# Side-chain changes at a nanobody interface with a YhcH/YjgK/YiaL family protein

The target is a YhcH/YjgK/YiaL family protein from Eggerthellaceae, or possibly one domain of it. Its modelled binding site consists mainly of strands and adjoining loops, and the binder is a 119-residue nanobody.

Target sequence: READLARRPLGRADIDGDEVFANVQEYDTVPAGQKQMEAHRRYYDVQYVVEGEEVLQYAPLAGLAPSGEFDEEADFGLFATPLAPSSIVLRAGEMAVLAPEDAHKPGCAVGEPGRVRKIVVKVRA

Starting nanobody: QVQLVESGGGLVQAGGSLRLSCAASGSISNIYLMGWYRQAPGKQRELVATIADNGDIKYADSVKGRFTISRDNAKNTVYLQMNSLKPEDTAVYYCRHVVFANGSPEPYWGQGTQVTVSS

Modelled complex:
């Protein structure tokens, strides 16, 4: 089953229509200072790392300064990083669950930039 | 990075048709949303049409039945077929993509292409 995840095509895969779907992603991590916090209103995120590693920063969404208007069609908002966000390292086989109240910054480098394969499962909130 | 290149704008008489296209290039793993916006002189930019990766389509009421949005995921390209054009459709048309880059959603805009509909 885990070997099947390593070979899954990039992009969206429906599990239960728009109630539950997955996004399969590959990317290079970047320094945390190059990214902003994000949040979603319509879905919980289950962020599962298949290969590689990244830092995920987290802070409660309440009180964060928005960096622009919320994108209703794509369901995301961007926010300034607070002074002291929580940070966790996610490695292959590990995951985090993020609610709409959780501002987060995935894809941050653990030291040097590195390649990550990740599956993000969206579950309707 | 991601770059968006628009084409297909121009001058057309009322009742005519134009087809806009917008190709995305660069390091792209997934484009969640593709769309077209427009801005007429003295007005705010407004949504014209969007098409999501699940196939969901949204149109502004003012263009329903006349405009058709489509996407070619293999070419990372969005199209807008504009039929039965009216002088009120005169505007700069911008394409916009929401791309997942480095694990995060990022919006990108094209430079804009002028559409002028003469009476």
């Amino acid at each position: 089953r885990e070997a099947d995840l390593a070979r899954r095509p990039l992009g969206r895969a429906d599990i239960d229509g728009d109630e539950v779907f997955a996004n399969v992603q590959e990317y290079d991590t970047v320094p945390a200072g190059q990214k902003q916090m994000e949040a979603h209103r319509r879905y919980y995120d289950v962020q599962y790392v298949v290969e590689g590693e990244e830092v995920l920063q987290y802070a409660p969404l309440a009180g964060l300064a928005p960096s622009g208007e919320f994108d209703e069609e794509a369901d995301f908002g961007l926010f300034a990083t607070p002074l002291a966000p929580s940070s966790i390292v996610l490695r292959a086989g590990e995951m985090a669950v993020l609610a709409p109240e959780d501002a987060h910054k995935p894809g941050c480098a653990v030291g040097e930039p590195g390649r990550v394969r990740k599956i993000v499962v969206k579950v309707r909130a | 990075q991601v770059q968006l290149v628009e084409s297909g704008g121009g001058l057309v008489q009322a009742g005519g048709s134009l087809r806009l296209s917008c190709a995305a290039s660069g390091s792209i793993s997934n484009i969640y949303l593709m769309g077209w916006y427009r801005q007429a002189p003295g007005k705010q930019r407004e949504l014209v049409a969007t098409i999501a990766d699940n196939g969901d389509i949204k149109y502004a009421d003012s263009v329903k039945g006349r405009f058709t949005i489509s996407r070619d995921n293999a070419k990372n390209t969005v199209y807008l077929q504009m039929n039965s054009l009216k002088p009120e459709d005169t505007a700069v048309y911008y394409c916009r993509h929401v791309v997942f880059a480095n694990g995060s959603p990022e919006p990108y805009w094209g430079q804009g292409t002028q559409v002028t509909v003469s009476s």

All structures and binding outcomes are computational estimates, and none has been measured. Numbering is sequential along each chain and follows no antibody scheme. Residues belong to the nanobody unless assigned to the target.

At the start, CDR1 rests against target E73 and A74, while CDR2 meets target R12, D18 and E73. CDR3 reaches from target D71 and F76 to target K35 and E38. Each variant is built on and compared with the template, the best design so far.

## CDR3 and the flanking loops

R96T/S104N, when placed in the template, shifts predicted binding very unfavorably. In the template, R96 forms a salt bridge with target D71, and S104 hydrogen-bonds to target K35 and E38. The variant cannot be placed reliably on the target. Loss of the charge pair or added bulk at 104 could be responsible.

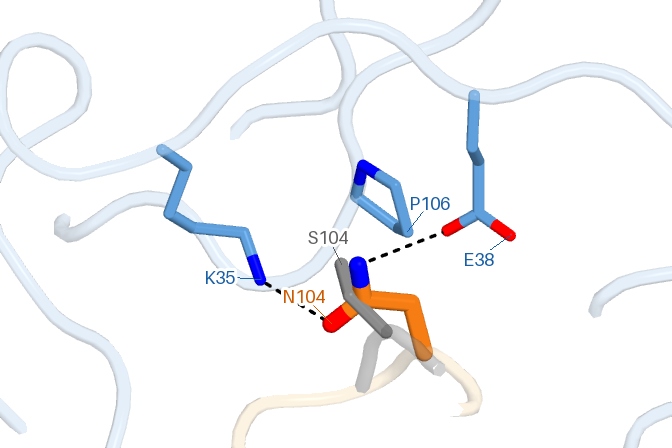
S104N beside target K35, E38 and P106, with the old side chain gray, the new one orange and target residues blue. These views use one predicted model apiece and draw its polar contacts as dashes; the discussion ignores those that don't recur across predictions.

N102Y/G103L counts as a large loss for predicted binding. N102 lies against target V30 and hydrogen-bonds to the backbone of target D28, while its own backbone bonds to target K35. G103 grazes target Q25, Y27 and K35, among others. The variant has no dependable pose, but these close surroundings suggest little room for leucine.

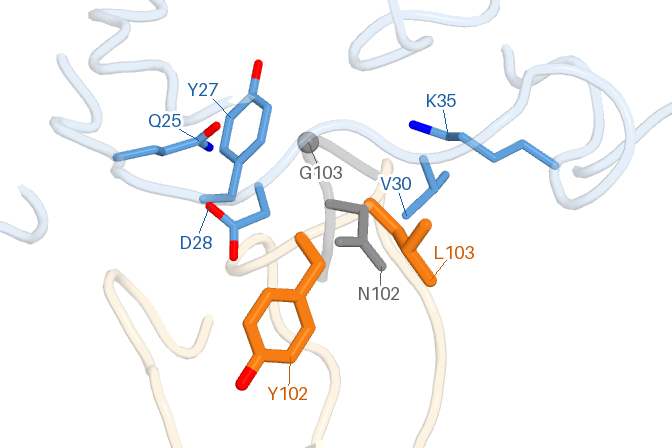
N102Y/G103L with target Q25, Y27, D28, V30 and K35.

The Y32L/N102R substitution enhances predicted affinity and becomes the template. Y32 packs against target A74, whereas L32 only brushes target N23. R102 keeps the contacts with target V30 and K35 but gives up the bond to target D28. Elsewhere, S29 gains a hydrogen bond to the backbone of target E26, and N30 settles against target G11. CDR1 may therefore sit better, although neither change can be credited alone.

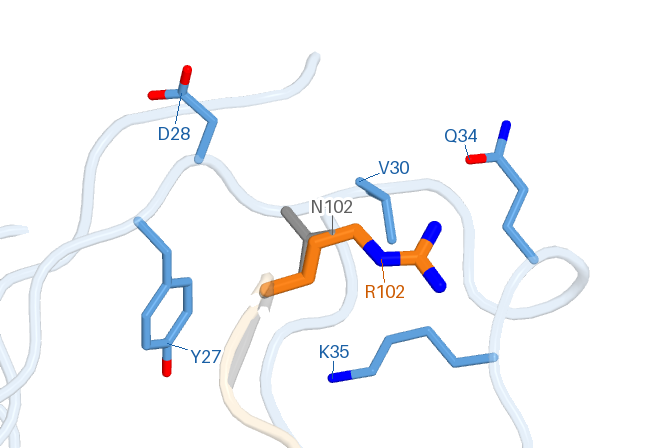
N102R with target Y27, D28, V30, Q34 and K35.

Relative to the template, S29L/D56E seems to leave modelled complex formation about the same. S29 contacts target Q25 and bonds to target E26, while L29 instead leans on target L10, so hydrophobic contact may offset the lost bond. E56, like D56, leaves a negative charge near the acidic target D18. The template is retained.

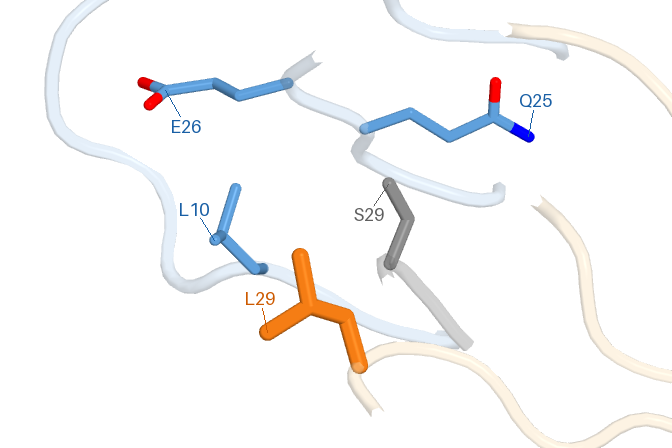
S29L with target L10, Q25 and E26.

## The CDR3 tip and the surface around target F76

Introducing G103I/S104E moves predicted binding sharply downward, and no reliable pose emerges. The changes replace a glycine close to the target surface and a serine bonded to target K35 and E38. Branched isoleucine may crowd the site, and glutamate could be repelled by target E38 despite the nearby lysine.

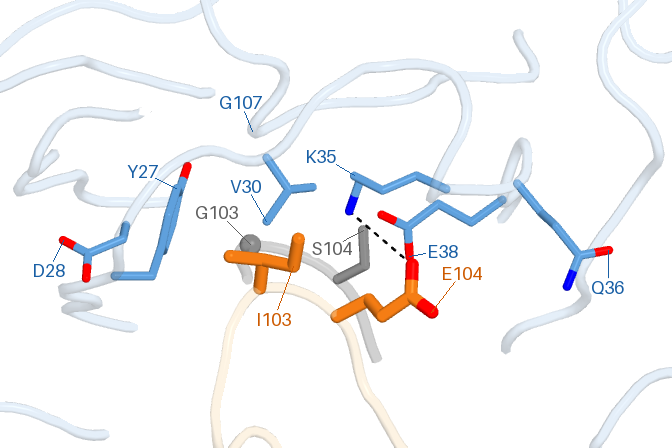
G103I/S104E with target Y27, K35, E38 and their neighbors.

L32F/R102Y/P107L is a major setback for expected binding. Y102 preserves arginine's contacts with target V30 and K35, and L107 covers target F76 as proline does. F32 loses the light touch on target N23. Although N54 gains packing on target R12, the D53 salt bridge to that residue disappears, as do the S29 bond to target E26 and the N30 contact with target G11. These indirect losses may explain the result.

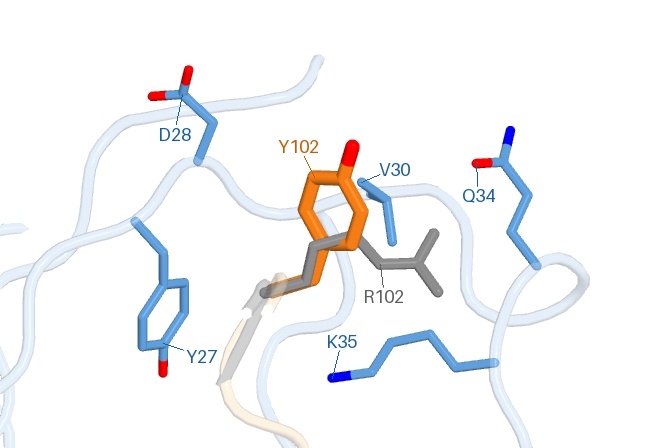
R102Y with target Y27, D28, V30, Q34 and K35.

The A52L/S104G/P105L substitution raises computed affinity and is carried forward. G104 surrenders serine's hydrogen bonds to target K35 and E38. L105 keeps proline's packing on target F76 and adds a backbone hydrogen bond to target E38. Proline lacks an amide hydrogen, so replacing it plausibly enables this bond, perhaps helped by the flexible glycine next door. L52 just reaches target E73, where alanine makes no steady contact. L32 and K58 also gain packing on target A74 and E73, respectively, although R102 now approaches the like charge of target K35.

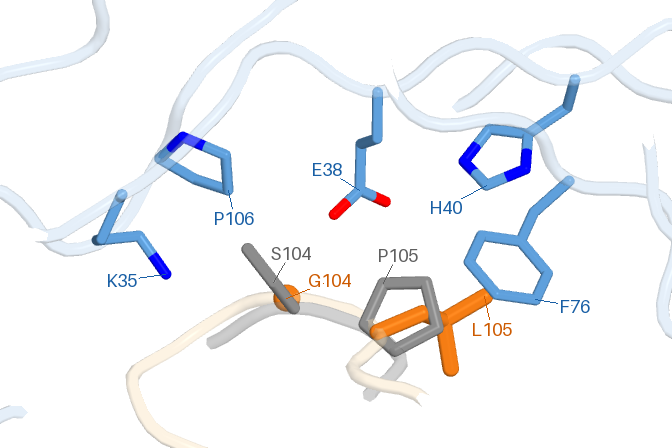
S104G/P105L with target K35, E38, H40, F76 and P106.

Compared with this new template, K58R/R102T/P107R appears to strongly disfavor the modelled complex. The replaced residues all make contacts: K58 pairs with target E73, R102 lies on target V30, and P107 covers target F76 and L78. A charged arginine may suit that last, hydrophobic patch poorly, but the variant's pose is too uncertain to establish a cause.

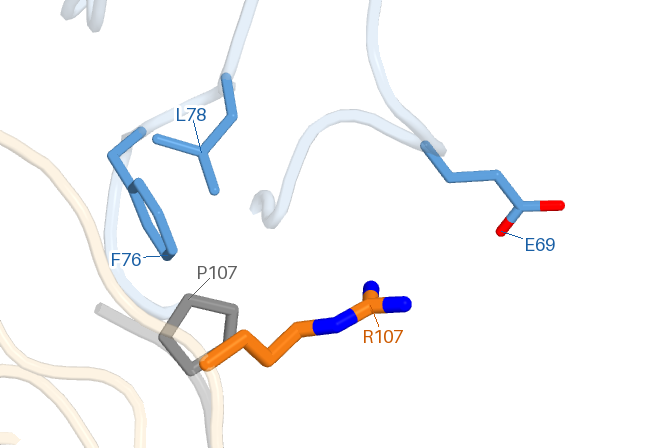
P107R, laid onto the template's pose, with target E69, F76 and L78.

D53E/G104P, when placed in the template, lowers predicted binding greatly and leaves the pose unresolved. D53 packs and forms a salt bridge with target R12, and G104 skims target K35, E38 and P106. The longer acid could misalign the charge pair, or proline could prevent a backbone shape available to glycine.

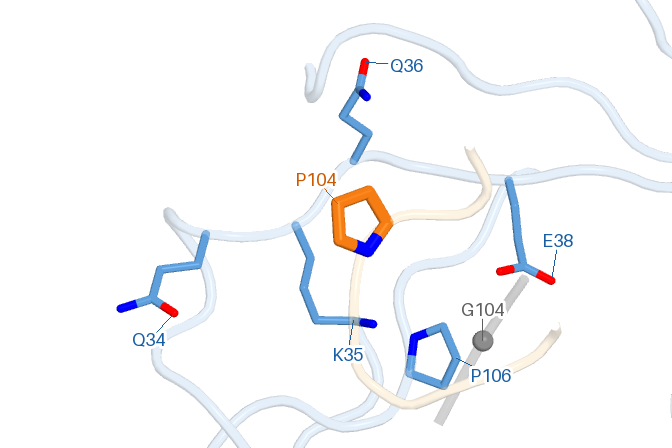
G104P, laid onto the template's pose, with target Q34, K35, Q36, E38 and P106.

D56Y/F100Y/L105R rates as roughly neutral for predicted binding and is not adopted. Y56 removes the negative charge near target D18 and lightly touches target E73. F100 packs on target N23 and Q25, whereas Y100 both packs on and hydrogen-bonds to target N23. R105 keeps leucine's contacts, reaches target H40 and bonds to the backbone of target A74 and D75. However, it also nears the positive target K122, and G103 loses a backbone bond to target K118, so gains and losses may cancel.

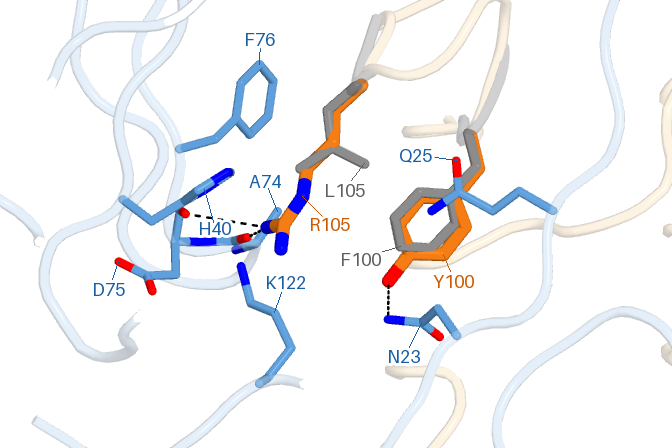
F100Y/L105R with target N23, Q25, H40, A74, D75, F76 and K122.

## The strand face at target N23 and the acidic loop at target D71

The N30E/T50R/E106Q substitution greatly reduces predicted affinity. In the template, N30 rests on target G11, while T50 and E106 graze target E73 and K35, respectively. The variant shifts position: E30 brushes target M95, R50 bonds to the backbone of target R124, and Q106 brushes target E2. S29 loses its hold on target Q25 and E26. The redistributed charge may disfavor the earlier placement.

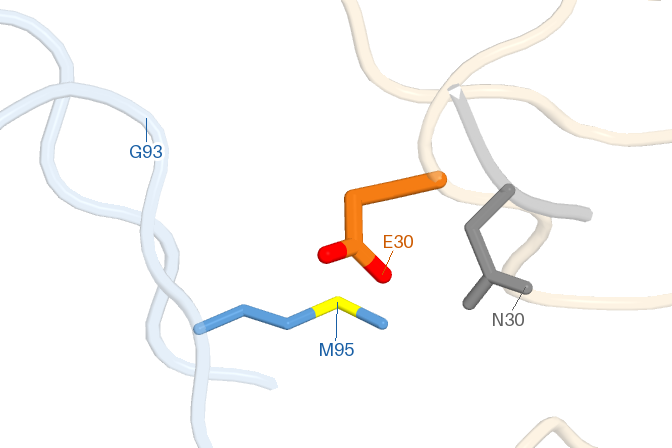
N30E with target G93 and M95, the template laid onto the variant's pose.

Relative to the template, R96Y/R102A seems much less favorable for modelled complex formation. The nanobody takes a different pose, in which Y96 lies against target D16 and the salt bridge to target D71 is gone. A102 keeps neither of arginine's contacts with target V30 and K35. Together with R96T/S104N, this suggests an anchoring role for R96, though neither variant isolates it.

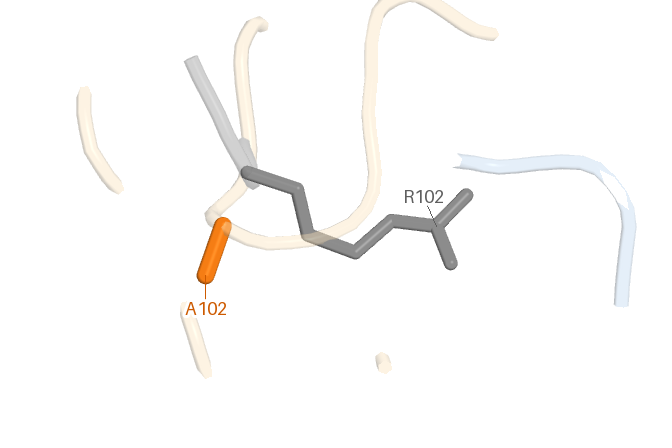
R102A, with the template laid onto the variant's pose and no target residue near enough to draw.

Placing N30M/F100L in the template causes a steep fall in predicted binding, with no trustworthy pose. N30 sits against target G11, and the F100 ring spans target N23 and Q25. Leucine may cover this strand surface less well than a flat ring, or methionine may be too long for position 30.

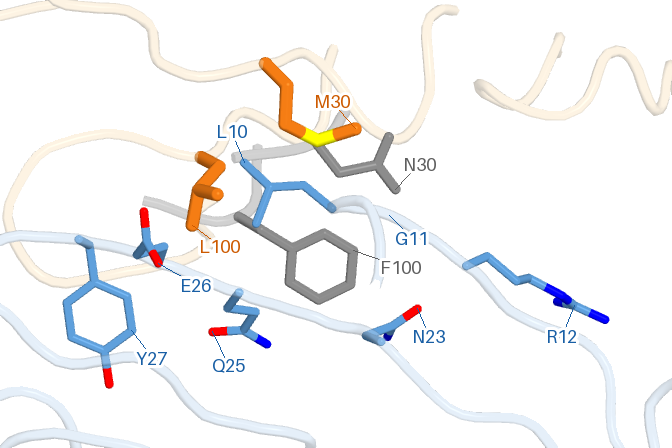
N30M/F100L with target G11, R12, N23, Q25 and their neighbors.

L33Y/R102F amounts to a heavy loss in expected binding. Y33 still packs against target E73 and A74, and F102 retains both the contact with target V30 and the backbone bond to target K35. The contacts do not explain this result.

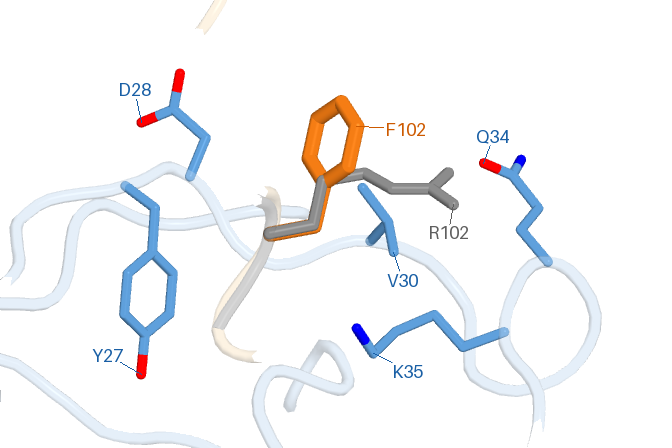
R102F with target Y27, D28, V30, Q34 and K35.

The N30S/F100Y substitution improves predicted affinity and becomes the template. S30 trades asparagine's packing on target G11 for a hydrogen bond to target N23. Y100 maintains the ring contact with target N23 and Q25. Hydroxyl groups plausibly suit this amide-bearing surface, but the separate contributions are unknown, and F100Y also occurs in an earlier neutral variant.

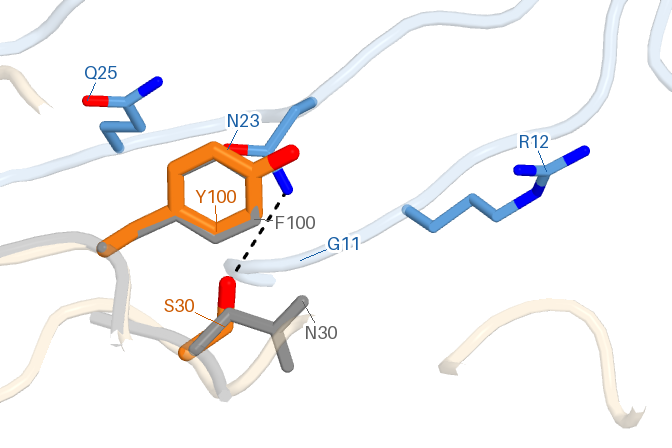
N30S/F100Y with target G11, R12, N23 and Q25.

Against this template, K58R/V98M seems to disfavor modelled complex formation. K58 now only packs on target E73, and R58 adds a salt bridge there. M98 touches target A74 and F76 as valine does. However, R102 loses contact with target V30, and P107 with target L78, suggesting that the larger side chains displace CDR3.

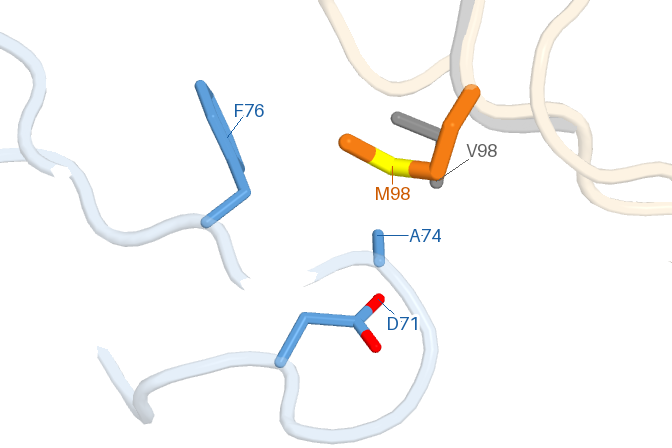
V98M with target D71, A74 and F76.

L52R/Y100E, when placed in the template, shifts predicted binding unfavorably. L52 lightly contacts target E73, whereas R52 brings positive charge near target R12 and R42. E100 hydrogen-bonds to target Q25 but lacks the ring that covers target N23 and Q25. Repulsion, lost packing or both may outweigh the new bond.

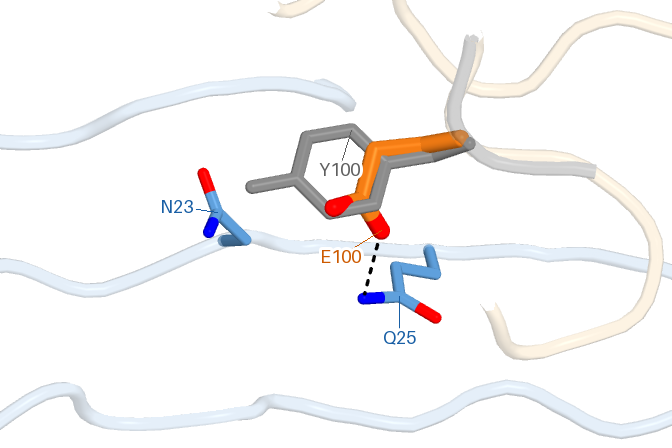
Y100E with target N23 and Q25.

## The assembled interface

The best design carries N30S/Y32L/A52L/F100Y/N102R/S104G/P105L. Its predicted binding is far better than that of the starting nanobody, and its interface is modelled with confidence.

Final nanobody: QVQLVESGGGLVQAGGSLRLSCAASGSISSILLMGWYRQAPGKQRELVATILDNGDIKYADSVKGRFTISRDNAKNTVYLQMNSLKPEDTAVYYCRHVVYARGGLEPYWGQGTQVTVSS

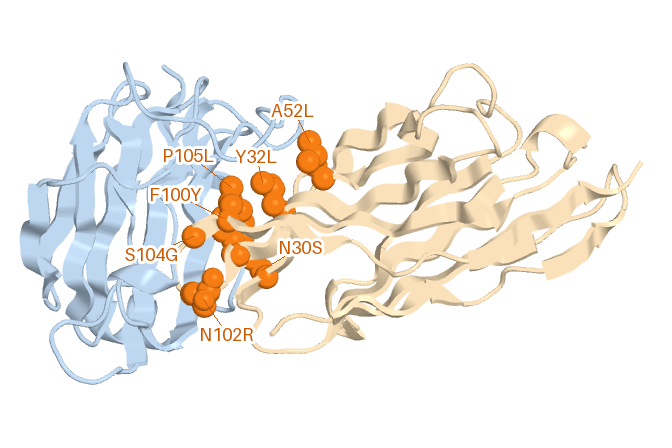
The final complex, with the target pale blue, the nanobody pale orange and side chains that differ from the start as orange spheres.

Because every variant combines changes, preferences at single positions remain inferences. In CDR3, the predictions favor arginine at 96 opposite target D71, an aromatic ring at 100 over target N23 and Q25, and arginine at 102 against target V30. They favor glycines at 103 and 104 followed by leucine, a stretch whose backbone bonds to target K118 and E38. Nonpolar V98, L105 and P107 surround target F76.

In the other loops, the predictions favor small hydrogen-bonding residues at 29 and 30, leucines at 32 and 33 against target A74, and aspartate at 53 paired with target R12. N54 and K58 maintain contacts with target D18 and E73, respectively. The disfavored combinations include bulk at 103 or 104, aromatic residues at 102, removal of R96 or the ring at 100, and arginine at 52 or 107. An added salt bridge or hydrogen bond is not expected to help if it costs established packing elsewhere.